Nanobody substitutions at the surface of an Agenet domain-containing protein

The target is an Agenet domain-containing protein from the malvids, a group of flowering plants, and the sequence used may represent a single domain of it. The site spans strands and loops, where aromatic and aliphatic side chains lie among several acidic ones.

Target sequence: MAIFEKGDKVEVCSKEQGFLGSYYEATVINPIDGGEYQVQYKNLVTDDMSQQLIETVTAEELRPLPPLMKRPNEFWCTEEVDVFDNDGWWVGTVVGRQKKRYKVYFASCDQTLWFPIFKLRRHLNWCNGKWFSSNKRAAETQFEHLIIQKKANLSCQN

The binder is a nanobody (VHH) with the starting sequence: QVQLVESGGGLVQAGGSLRLSCTASGRTDSIKIMAWFRQAPGKERDRVSAIGRGGIFIWYHDSVKGRFTISRDNAKNTVYLQMNSLKPEDTAVYYCAAGRSGPRFSEESYNYWGQGTQVTVSS

Computed backbone of the complex, before any changes:
């Protein structure tokens, strides 16, 4: 049976160069034999900008849309976050802050850049039907350190 | 609506460096991606590198990885291509391009093009 159904809100986690560490919101429009899905992007458009882009992707490139969470008043150094840029979300690590602006390191491009807090969300991982946080700051506080498994121990989509 | 002006091309010895610049003017708030393409004599135009508006999306052709670095100064609407360890096969006309759609690789996704700047690498 298909993991996703027509109408499901998903994020595409492309493995193409340049897109590693990105999450682009889409809607499943057609499950396809062999574990593929036709999806329509929310924010990406065709080259002529006439319509929202439709692509065929594999199940391994998809995750559900993350749960809606209350936006925190602040993010902490070493916390994994997603930054909204170029019509998608990009995973990075907070390495500094100044008032309501955050300095974020992106391993995908080896860049450290500044973003306002409203561009950030907490980063969640989707693994085996569950959402979990690999937030190192939370992992460094008592018992939660032991529950949040090291990334090397999990073979999960991030 | 958008004009692109390249600079920084020239003649350089193999192993040398050049820095290309591309400045955008006009309605630059609509630009979501900028890229460098190059066309060697007798060959089709090929992708070199691209950078997204926020600087997070970065792409390099395999032949230039580790030698070329793309960067962006949004205050100046300028994209740079630092080209190090240049080889004779890097000889080409280098074109700056800008697109209004999100990060994509096809030439059709780039709406604006510069006139090109010649880079020649001698042995």
């Amino acid at each position: 049976m298909a993991i996703f159904e027509k109408g499901d809100k998903v994020e595409v986690c492309s493995k193409e160069q340049g897109f590693l560490g990105s999450y682009y919101e889409a809607t499943v429009i057609n499950p396809i034999d062999g574990g593929e899905y036709q999806v329509q992007y929310k924010n990406l458009v065709t080259d002529d900008m006439s319509q929202q882009l439709i692509e065929t992707v594999t199940a391994e490139e998809l995750r559900p849309l993350p749960p809606l969470m209350k936006r925190p008043n602040e993010f902490w150094c070493t916390e994994e976050v997603d930054v909204f840029d170029n019509d998608g979300w990009w995973v990075g690590t907070v390495v500094g802050r100044q008032k309501k602006r955050y300095k974020v390191y992106f391993a995908s491009c080896d860049q450290t850049l500044w973003f306002p807090i409203f561009k950030l969300r907490r980063h969640l991982n989707w693994c085996n039907g569950k959402w979990f946080s690999s937030n190192k700051r939370a992992a460094e506080t008592q018992f939660e350190h032991l529950i949040i498994q090291k990334k090397a121990n999990l073979s999960c989509q991030n | 609506q958008v004009q692109l002006v390249e600079s920084g091309g020239g003649l350089v010895q193999a192993g040398g460096s050049l820095r290309l610049s591309c400045t955008a003017s006009g309605r630059t708030d609509s630009i979501k991606i900028m890229a460098w393409f190059r066309q060697a004599p007798g060959k089709e135009r090929d992708r070199v590198s691209a950078i997204g508006r926020g600087g997070i999306f970065i792409w390099y052709h395999d032949s230039v990885k580790g030698r070329f670095t793309i960067s962006r100064d949004n205050a100046k609407n300028t994209v740079y291509l630092q080209m190090n360890s240049l080889k004779p096969e890097d000889t080409a006309v280098y074109y700056c391009a800008a697109g209004r759609s999100g990060p994509r690789f096809s030439e059709e996704s780039y709406n604006y093009w510069g006139q090109g700047t010649q880079v020649t690498v001698s042995s």

All structures and outcomes described here are computed by structure prediction, and none rests on a binding measurement. Residues are numbered sequentially along each chain, not by an antibody scheme.

The starting design engages the target mainly through CDR2. Binder Ile56 rests against target Asp85, Trp90, Phe106 and Phe115, binder Phe57 against target Gly18, Phe19 and Trp90, and binder Ile58 against target Cys109 and Gln111. Target Gln17 forms hydrogen bonds with binder Trp59 and the backbone of framework Tyr60. In CDR1, Lys32 makes a salt bridge to target Asp87. Each step alters the best design so far, called the reference, and is compared with it. All substitutions are in the binder.

Step 1. G52N, in CDR2, is predicted to destabilize the complex severely. Gly52 has no steady contact with the target, and the asparagine variant cannot be placed with confidence, so contacts offer no explanation. A side chain here may crowd its neighbors or disturb a backbone shape that glycine allows. The starting design remains the reference.

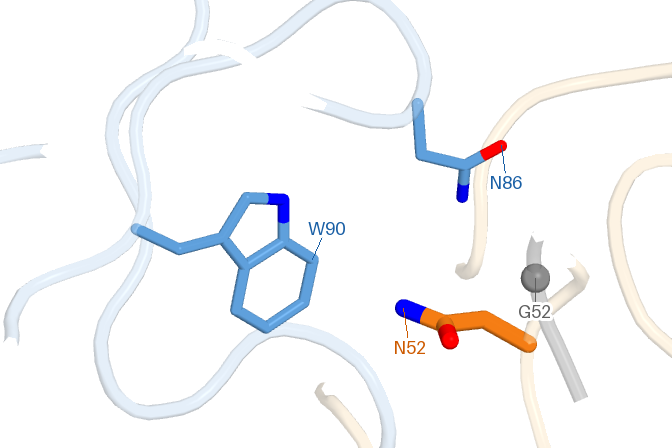
G52N is shown with the old side chain in gray, the new one in orange, and target Asn86 and Trp90 in blue. Only one of the repeated predictions is pictured each time, with dashes for its possible hydrogen bonds; some don't hold up in repeat predictions, and the text doesn't count them.

Step 2. With R104S in CDR3, the design is expected to be a weaker binder. Arg104 has no consistent partner, and serine only grazes target Asp47, while binder Lys32 gains packing against target Asp87. These contacts do not account for the loss, although removing a positive charge near an acidic surface could contribute. The substitution is dropped.

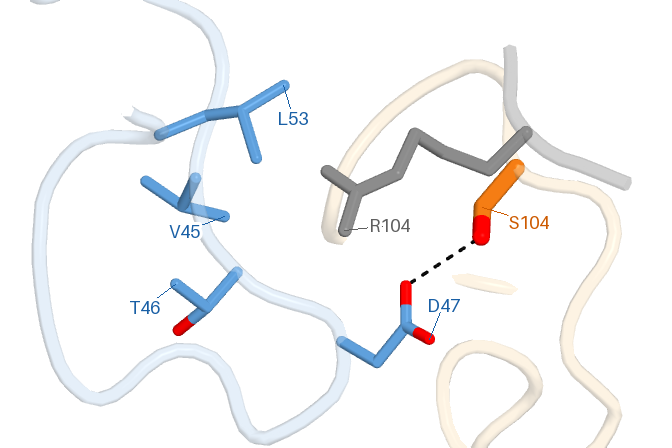
R104S is shown with target Val45, Thr46, Asp47 and Leu53.

Step 3. R100I, also in CDR3, leaves the predicted stability essentially unchanged. Arginine makes no lasting contact, whereas isoleucine lies against target Met49. The two nonpolar side chains are chemically compatible, but their contact apparently adds little, and the reference keeps Arg100.

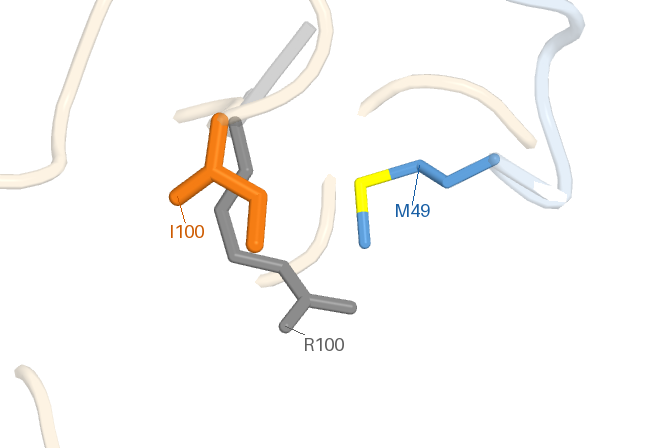
R100I is shown beside target Met49.

Step 4. The CDR2 substitution F57W is predicted to destabilize the complex. Tryptophan retains the packing of phenylalanine against target Gly18, Phe19 and Trp90 and adds a hydrogen bond to the Gly18 backbone. The larger ring may fit this aromatic patch less comfortably, at a cost that the new bond does not repay. Phe57 is retained.

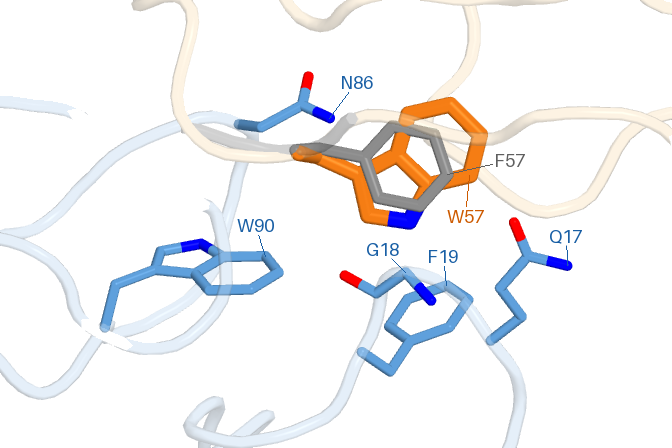
F57W is shown among target Gln17, Gly18, Phe19, Asn86 and Trp90.

Step 5. R104W is expected to give a much weaker binder. The original CDR3 arginine has no steady contact, and with tryptophan the prediction finds no reliable arrangement of the complex. A rigid, bulky, uncharged ring may be hard to accommodate here, but there are no dependable contacts to confirm this. The reference is unchanged.

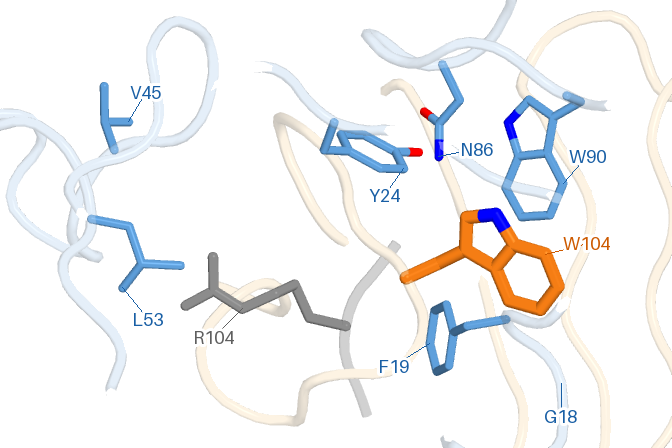
R104W is shown with target residues including Phe19, Tyr24, Val45 and Leu53.

Step 6. Together, K32Y in CDR1 and P103F in CDR3 are predicted to destabilize the complex. Tyr32 trades the lysine's salt bridge to target Asp87 for packing against target Asn86 and Asp87. Pro103 only brushes target Phe19 and Tyr24, while Phe103 packs against both and against target Leu44. The lost charge pair may outweigh the added nonpolar contact, but the effects of the two substitutions cannot be separated. Neither is kept.

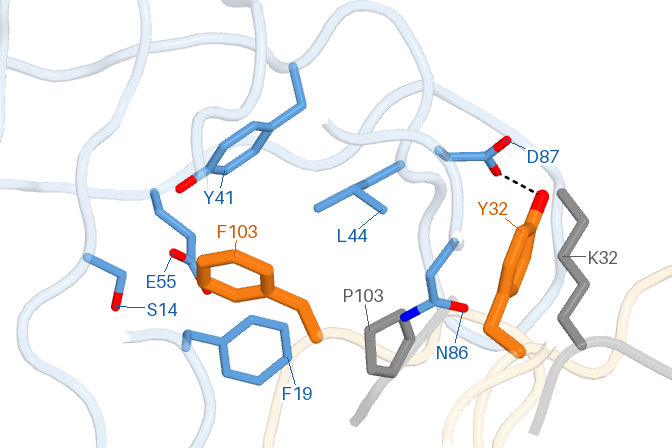
K32Y and P103F are shown with target residues including Phe19, Leu44, Asn86 and Asp87.

Step 7. The CDR3 pair S101I and F105L makes no appreciable difference to predicted stability. Ser101 has no regular partner, whereas isoleucine reaches target Val45, Asp47 and Met49. Leu105 loses the marginal contact that phenylalanine has with target Glu16 and Phe19. Both substitutions may be neutral, or their effects may cancel. The starting design is still the reference.

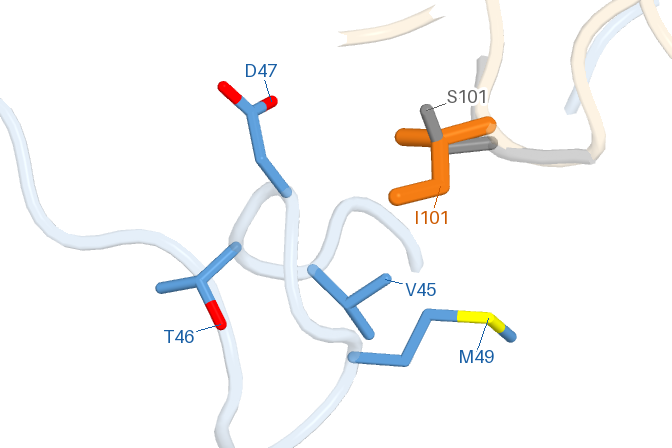
S101I is shown with target Val45, Thr46, Asp47 and Met49.

Step 8. Combining R53N in CDR2 with R104K in CDR3 is predicted to stabilize the complex. Neither arginine engages the target steadily. Asn53 forms hydrogen bonds to target Asn86 through both its backbone and its side chain, while Lys104 makes salt bridges to target Glu16 and Glu55 and lies against target Phe19. Lysine keeps the positive charge, and its compact end group may fit between these acids more readily than the broad guanidinium of arginine. This step alone cannot apportion the gain. The design with both substitutions becomes the reference.

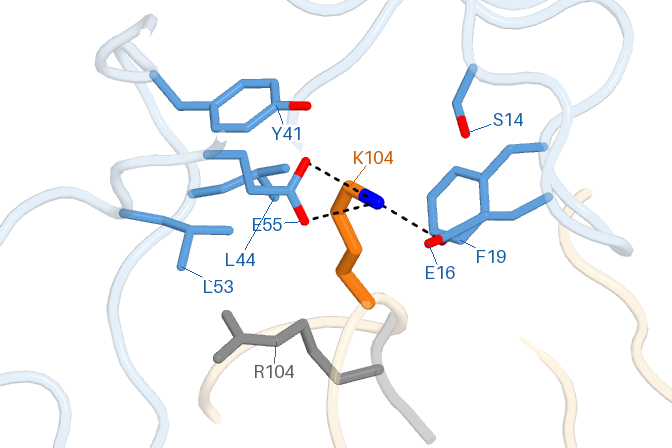
R104K is shown with target residues including Glu16, Phe19, Tyr41 and Glu55.

Step 9. The K104Q variant is expected to be a weaker binder than the new reference. Glutamine forms a hydrogen bond to the backbone of target Val45, but gives up the salt bridges to target Glu16 and Glu55 and the contact with Phe19. Binder Asn53 also loses its backbone hydrogen bond to target Asn86. Because only position 104 changes, the result supports a contribution from lysine, probably through its charge. Lys104 stays.

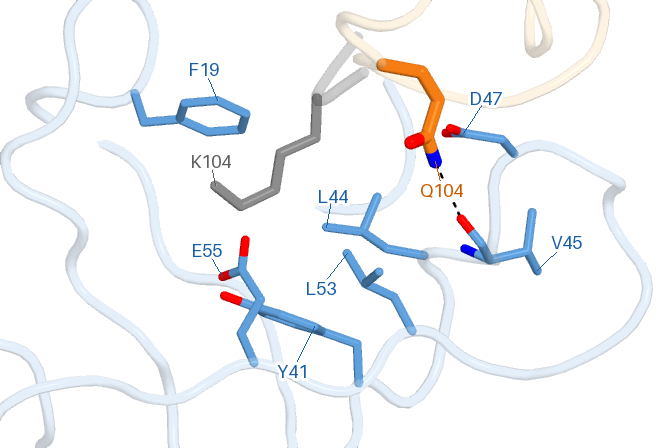
K104Q is shown with target residues including Phe19, Val45 and Glu55.

Step 10. Introducing S109Y in CDR3 is predicted to destabilize the complex. Serine is only just in contact with target Asp47, and tyrosine packs against it. A carboxylate generally prefers water or hydrogen-bond donors to the surface of an aromatic ring, which may explain why closer contact does not help. The substitution is not carried forward.

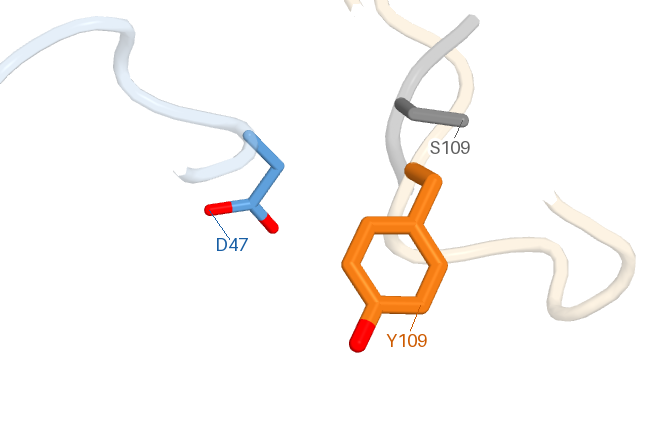
S109Y is shown beside target Asp47.

Step 11. A weaker binder is expected from S106D in CDR3. The serine hydroxyl forms a hydrogen bond to target Asp47, whereas aspartate puts a negative charge next to that acid. Binder Lys104 gains a salt bridge to Asp47 and a hydrogen bond to the backbone of target Val45, but these apparently fail to offset the repulsion and the lost serine bond. The reference keeps Ser106.

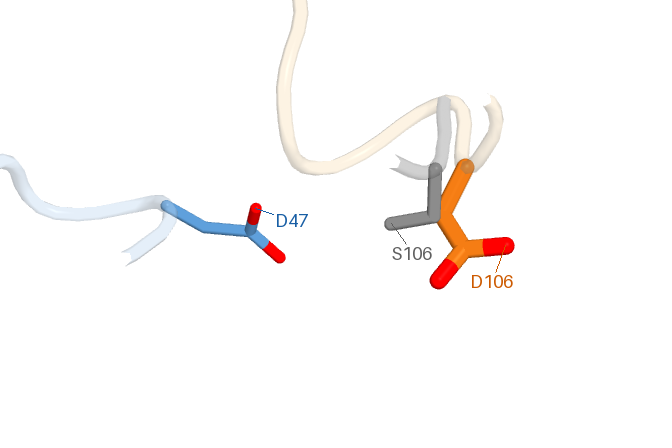
S106D is shown beside target Asp47.

Step 12. N53R with K104Q is predicted to destabilize the complex greatly. The restored arginine loses the hydrogen bonds to target Asn86 and only skims that residue and Asp85. Gln104 again exchanges the lysine's salt bridges and packing for a hydrogen bond to the backbone of target Val45. The loss is larger than with K104Q alone in step 9, which suggests that Asn53 makes its own contribution. Both substitutions are discarded.

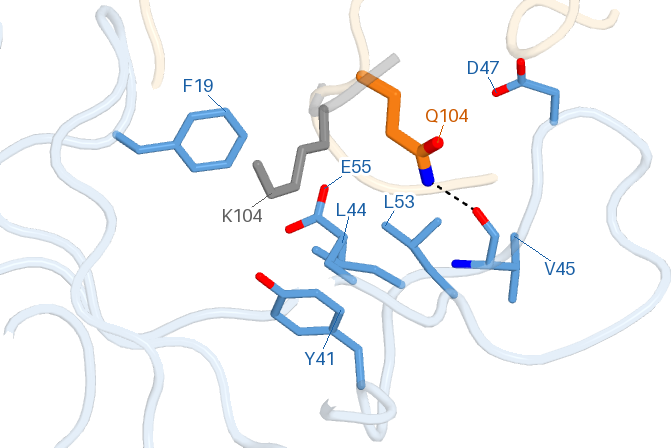
K104Q is shown with target residues including Phe19, Tyr41, Val45 and Glu55.

Step 13. The design carrying N53D and S101G is expected to be a far weaker binder. In CDR2, Asp53 loses the asparagine's hydrogen bonds to target Asn86 and brings a negative charge close to target Asp85. In CDR3, glycine removes the serine's faint contacts with target Val45, Thr46 and Asp47. Repulsion and lost hydrogen bonds are a plausible cause, although added loop flexibility from glycine cannot be excluded. The reference stands.

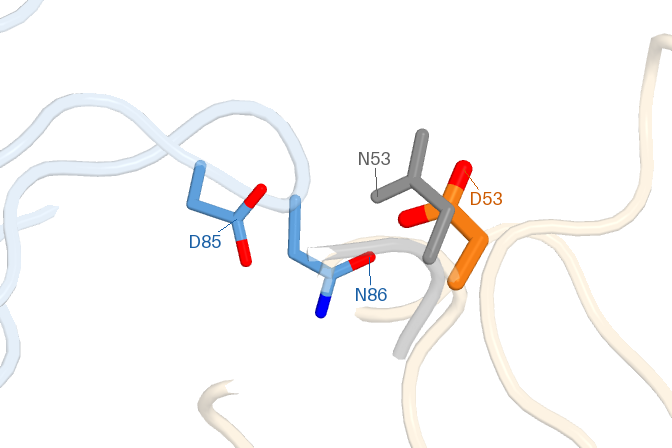
N53D is shown with target Asp85 and Asn86.

Step 14. Made together in CDR3, R100F and S109T are predicted to destabilize the complex. In the current reference Arg100 already lies against target Met49, and phenylalanine does the same. Thr109 turns the serine's slight contact with target Asp47 into a hydrogen bond. The contacts do not explain the loss, and it cannot be assigned to either substitution. Neither is adopted.

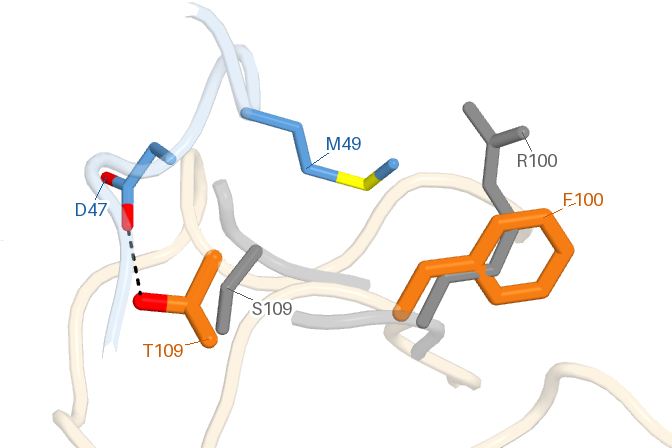
R100F and S109T are shown with target Asp47 and Met49.

Step 15. F105V, in CDR3, is expected to yield a stronger binder. Phenylalanine packs against target Leu53 in the reference, whereas valine makes only a glancing contact with target Asp47. The neighboring binder residue Ser106, however, gains a hydrogen bond from its backbone to Asp47. The small, branched side chain may let the loop settle into a better position. Leucine shows no such benefit in step 7, though there it accompanies S101I in an earlier reference. The Val105 design becomes the reference.

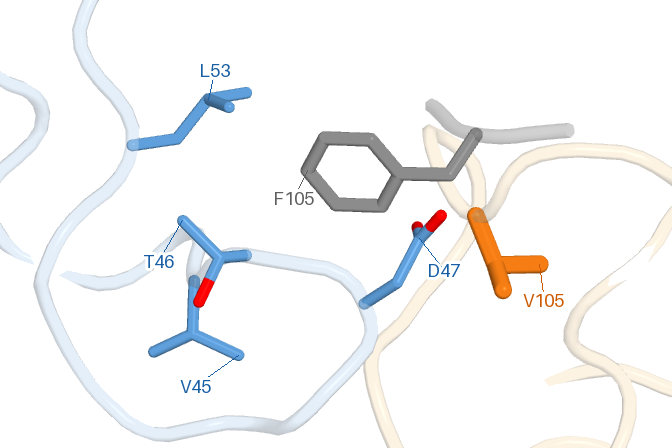
F105V is shown with target Val45, Thr46, Asp47 and Leu53.

Step 16. With G54M in CDR2, the predicted stability stays about the same. Methionine preserves the glycine's backbone hydrogen bond to target Asp85 and adds packing against target Asp85 and Phe115. Meanwhile, binder Asn53 loses its side-chain hydrogen bond to target Asn86, so gain and loss may balance. Gly54 is retained.

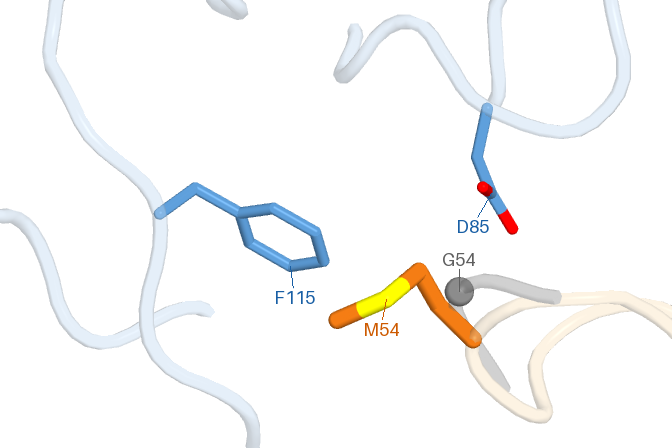
G54M is shown with target Asp85 and Phe115.

The best design overall is the reference from step 15, which carries R53N, R104K and F105V. It is expected to be a much stronger binder than the starting design, and its interface is predicted with confidence.

Final sequence: QVQLVESGGGLVQAGGSLRLSCTASGRTDSIKIMAWFRQAPGKERDRVSAIGNGGIFIWYHDSVKGRFTISRDNAKNTVYLQMNSLKPEDTAVYYCAAGRSGPKVSEESYNYWGQGTQVTVSS

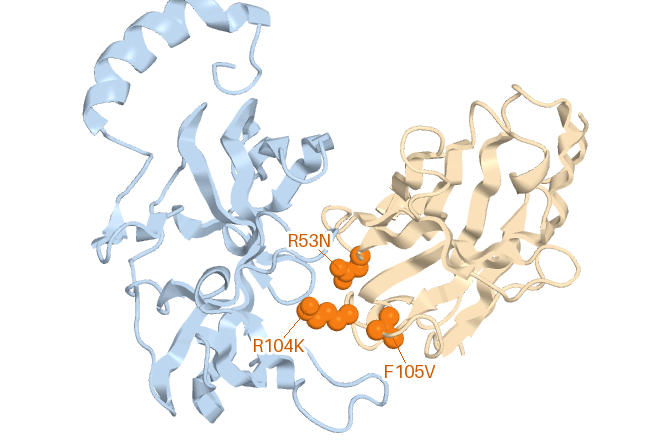
The whole final complex is shown with the target in pale blue, the binder in pale orange, and the side chains introduced by R53N, R104K and F105V as orange spheres.

For this target, the predictions favor a hydrophobic CDR2 core bordered by hydrogen bonds. Binder Ile56 and Phe57 cover the aromatic surface formed by target Phe19, Trp90, Phe106 and Phe115. Binder Ile58 extends the contact to target Cys109 and Gln111, and binder Trp59 and Tyr60 hold target Gln17. Along the target stretch from Asp85 to Asp87, the favored partners are the backbone of binder residue 54, a neutral amide at 53 and a lysine at 32.

In CDR3, the predictions favor lysine at 104, which in the final complex pairs with target Glu16 and Glu55 and lies against target Phe19, Tyr41, Leu44 and Leu53. Beside it, binder Pro103 meets target Phe19 and Asn86, and valine is preferred to phenylalanine at 105. Small hydroxyl side chains, binder Ser106 and Ser109, supply hydrogen bonds to target Asp47.

The predictions argue against acidic side chains near the target's aspartates, at binder position 106 and probably at 53. They also disfavor asparagine in place of Gly52, tryptophan at 57, tyrosine at 109 and each uncharged residue tried at 104. Extra nonpolar contact at binder positions 54, 100 or 101 brings no predicted gain in the variants examined, so beyond the existing core, well-placed charges and hydrogen bonds appear to matter more than added bulk.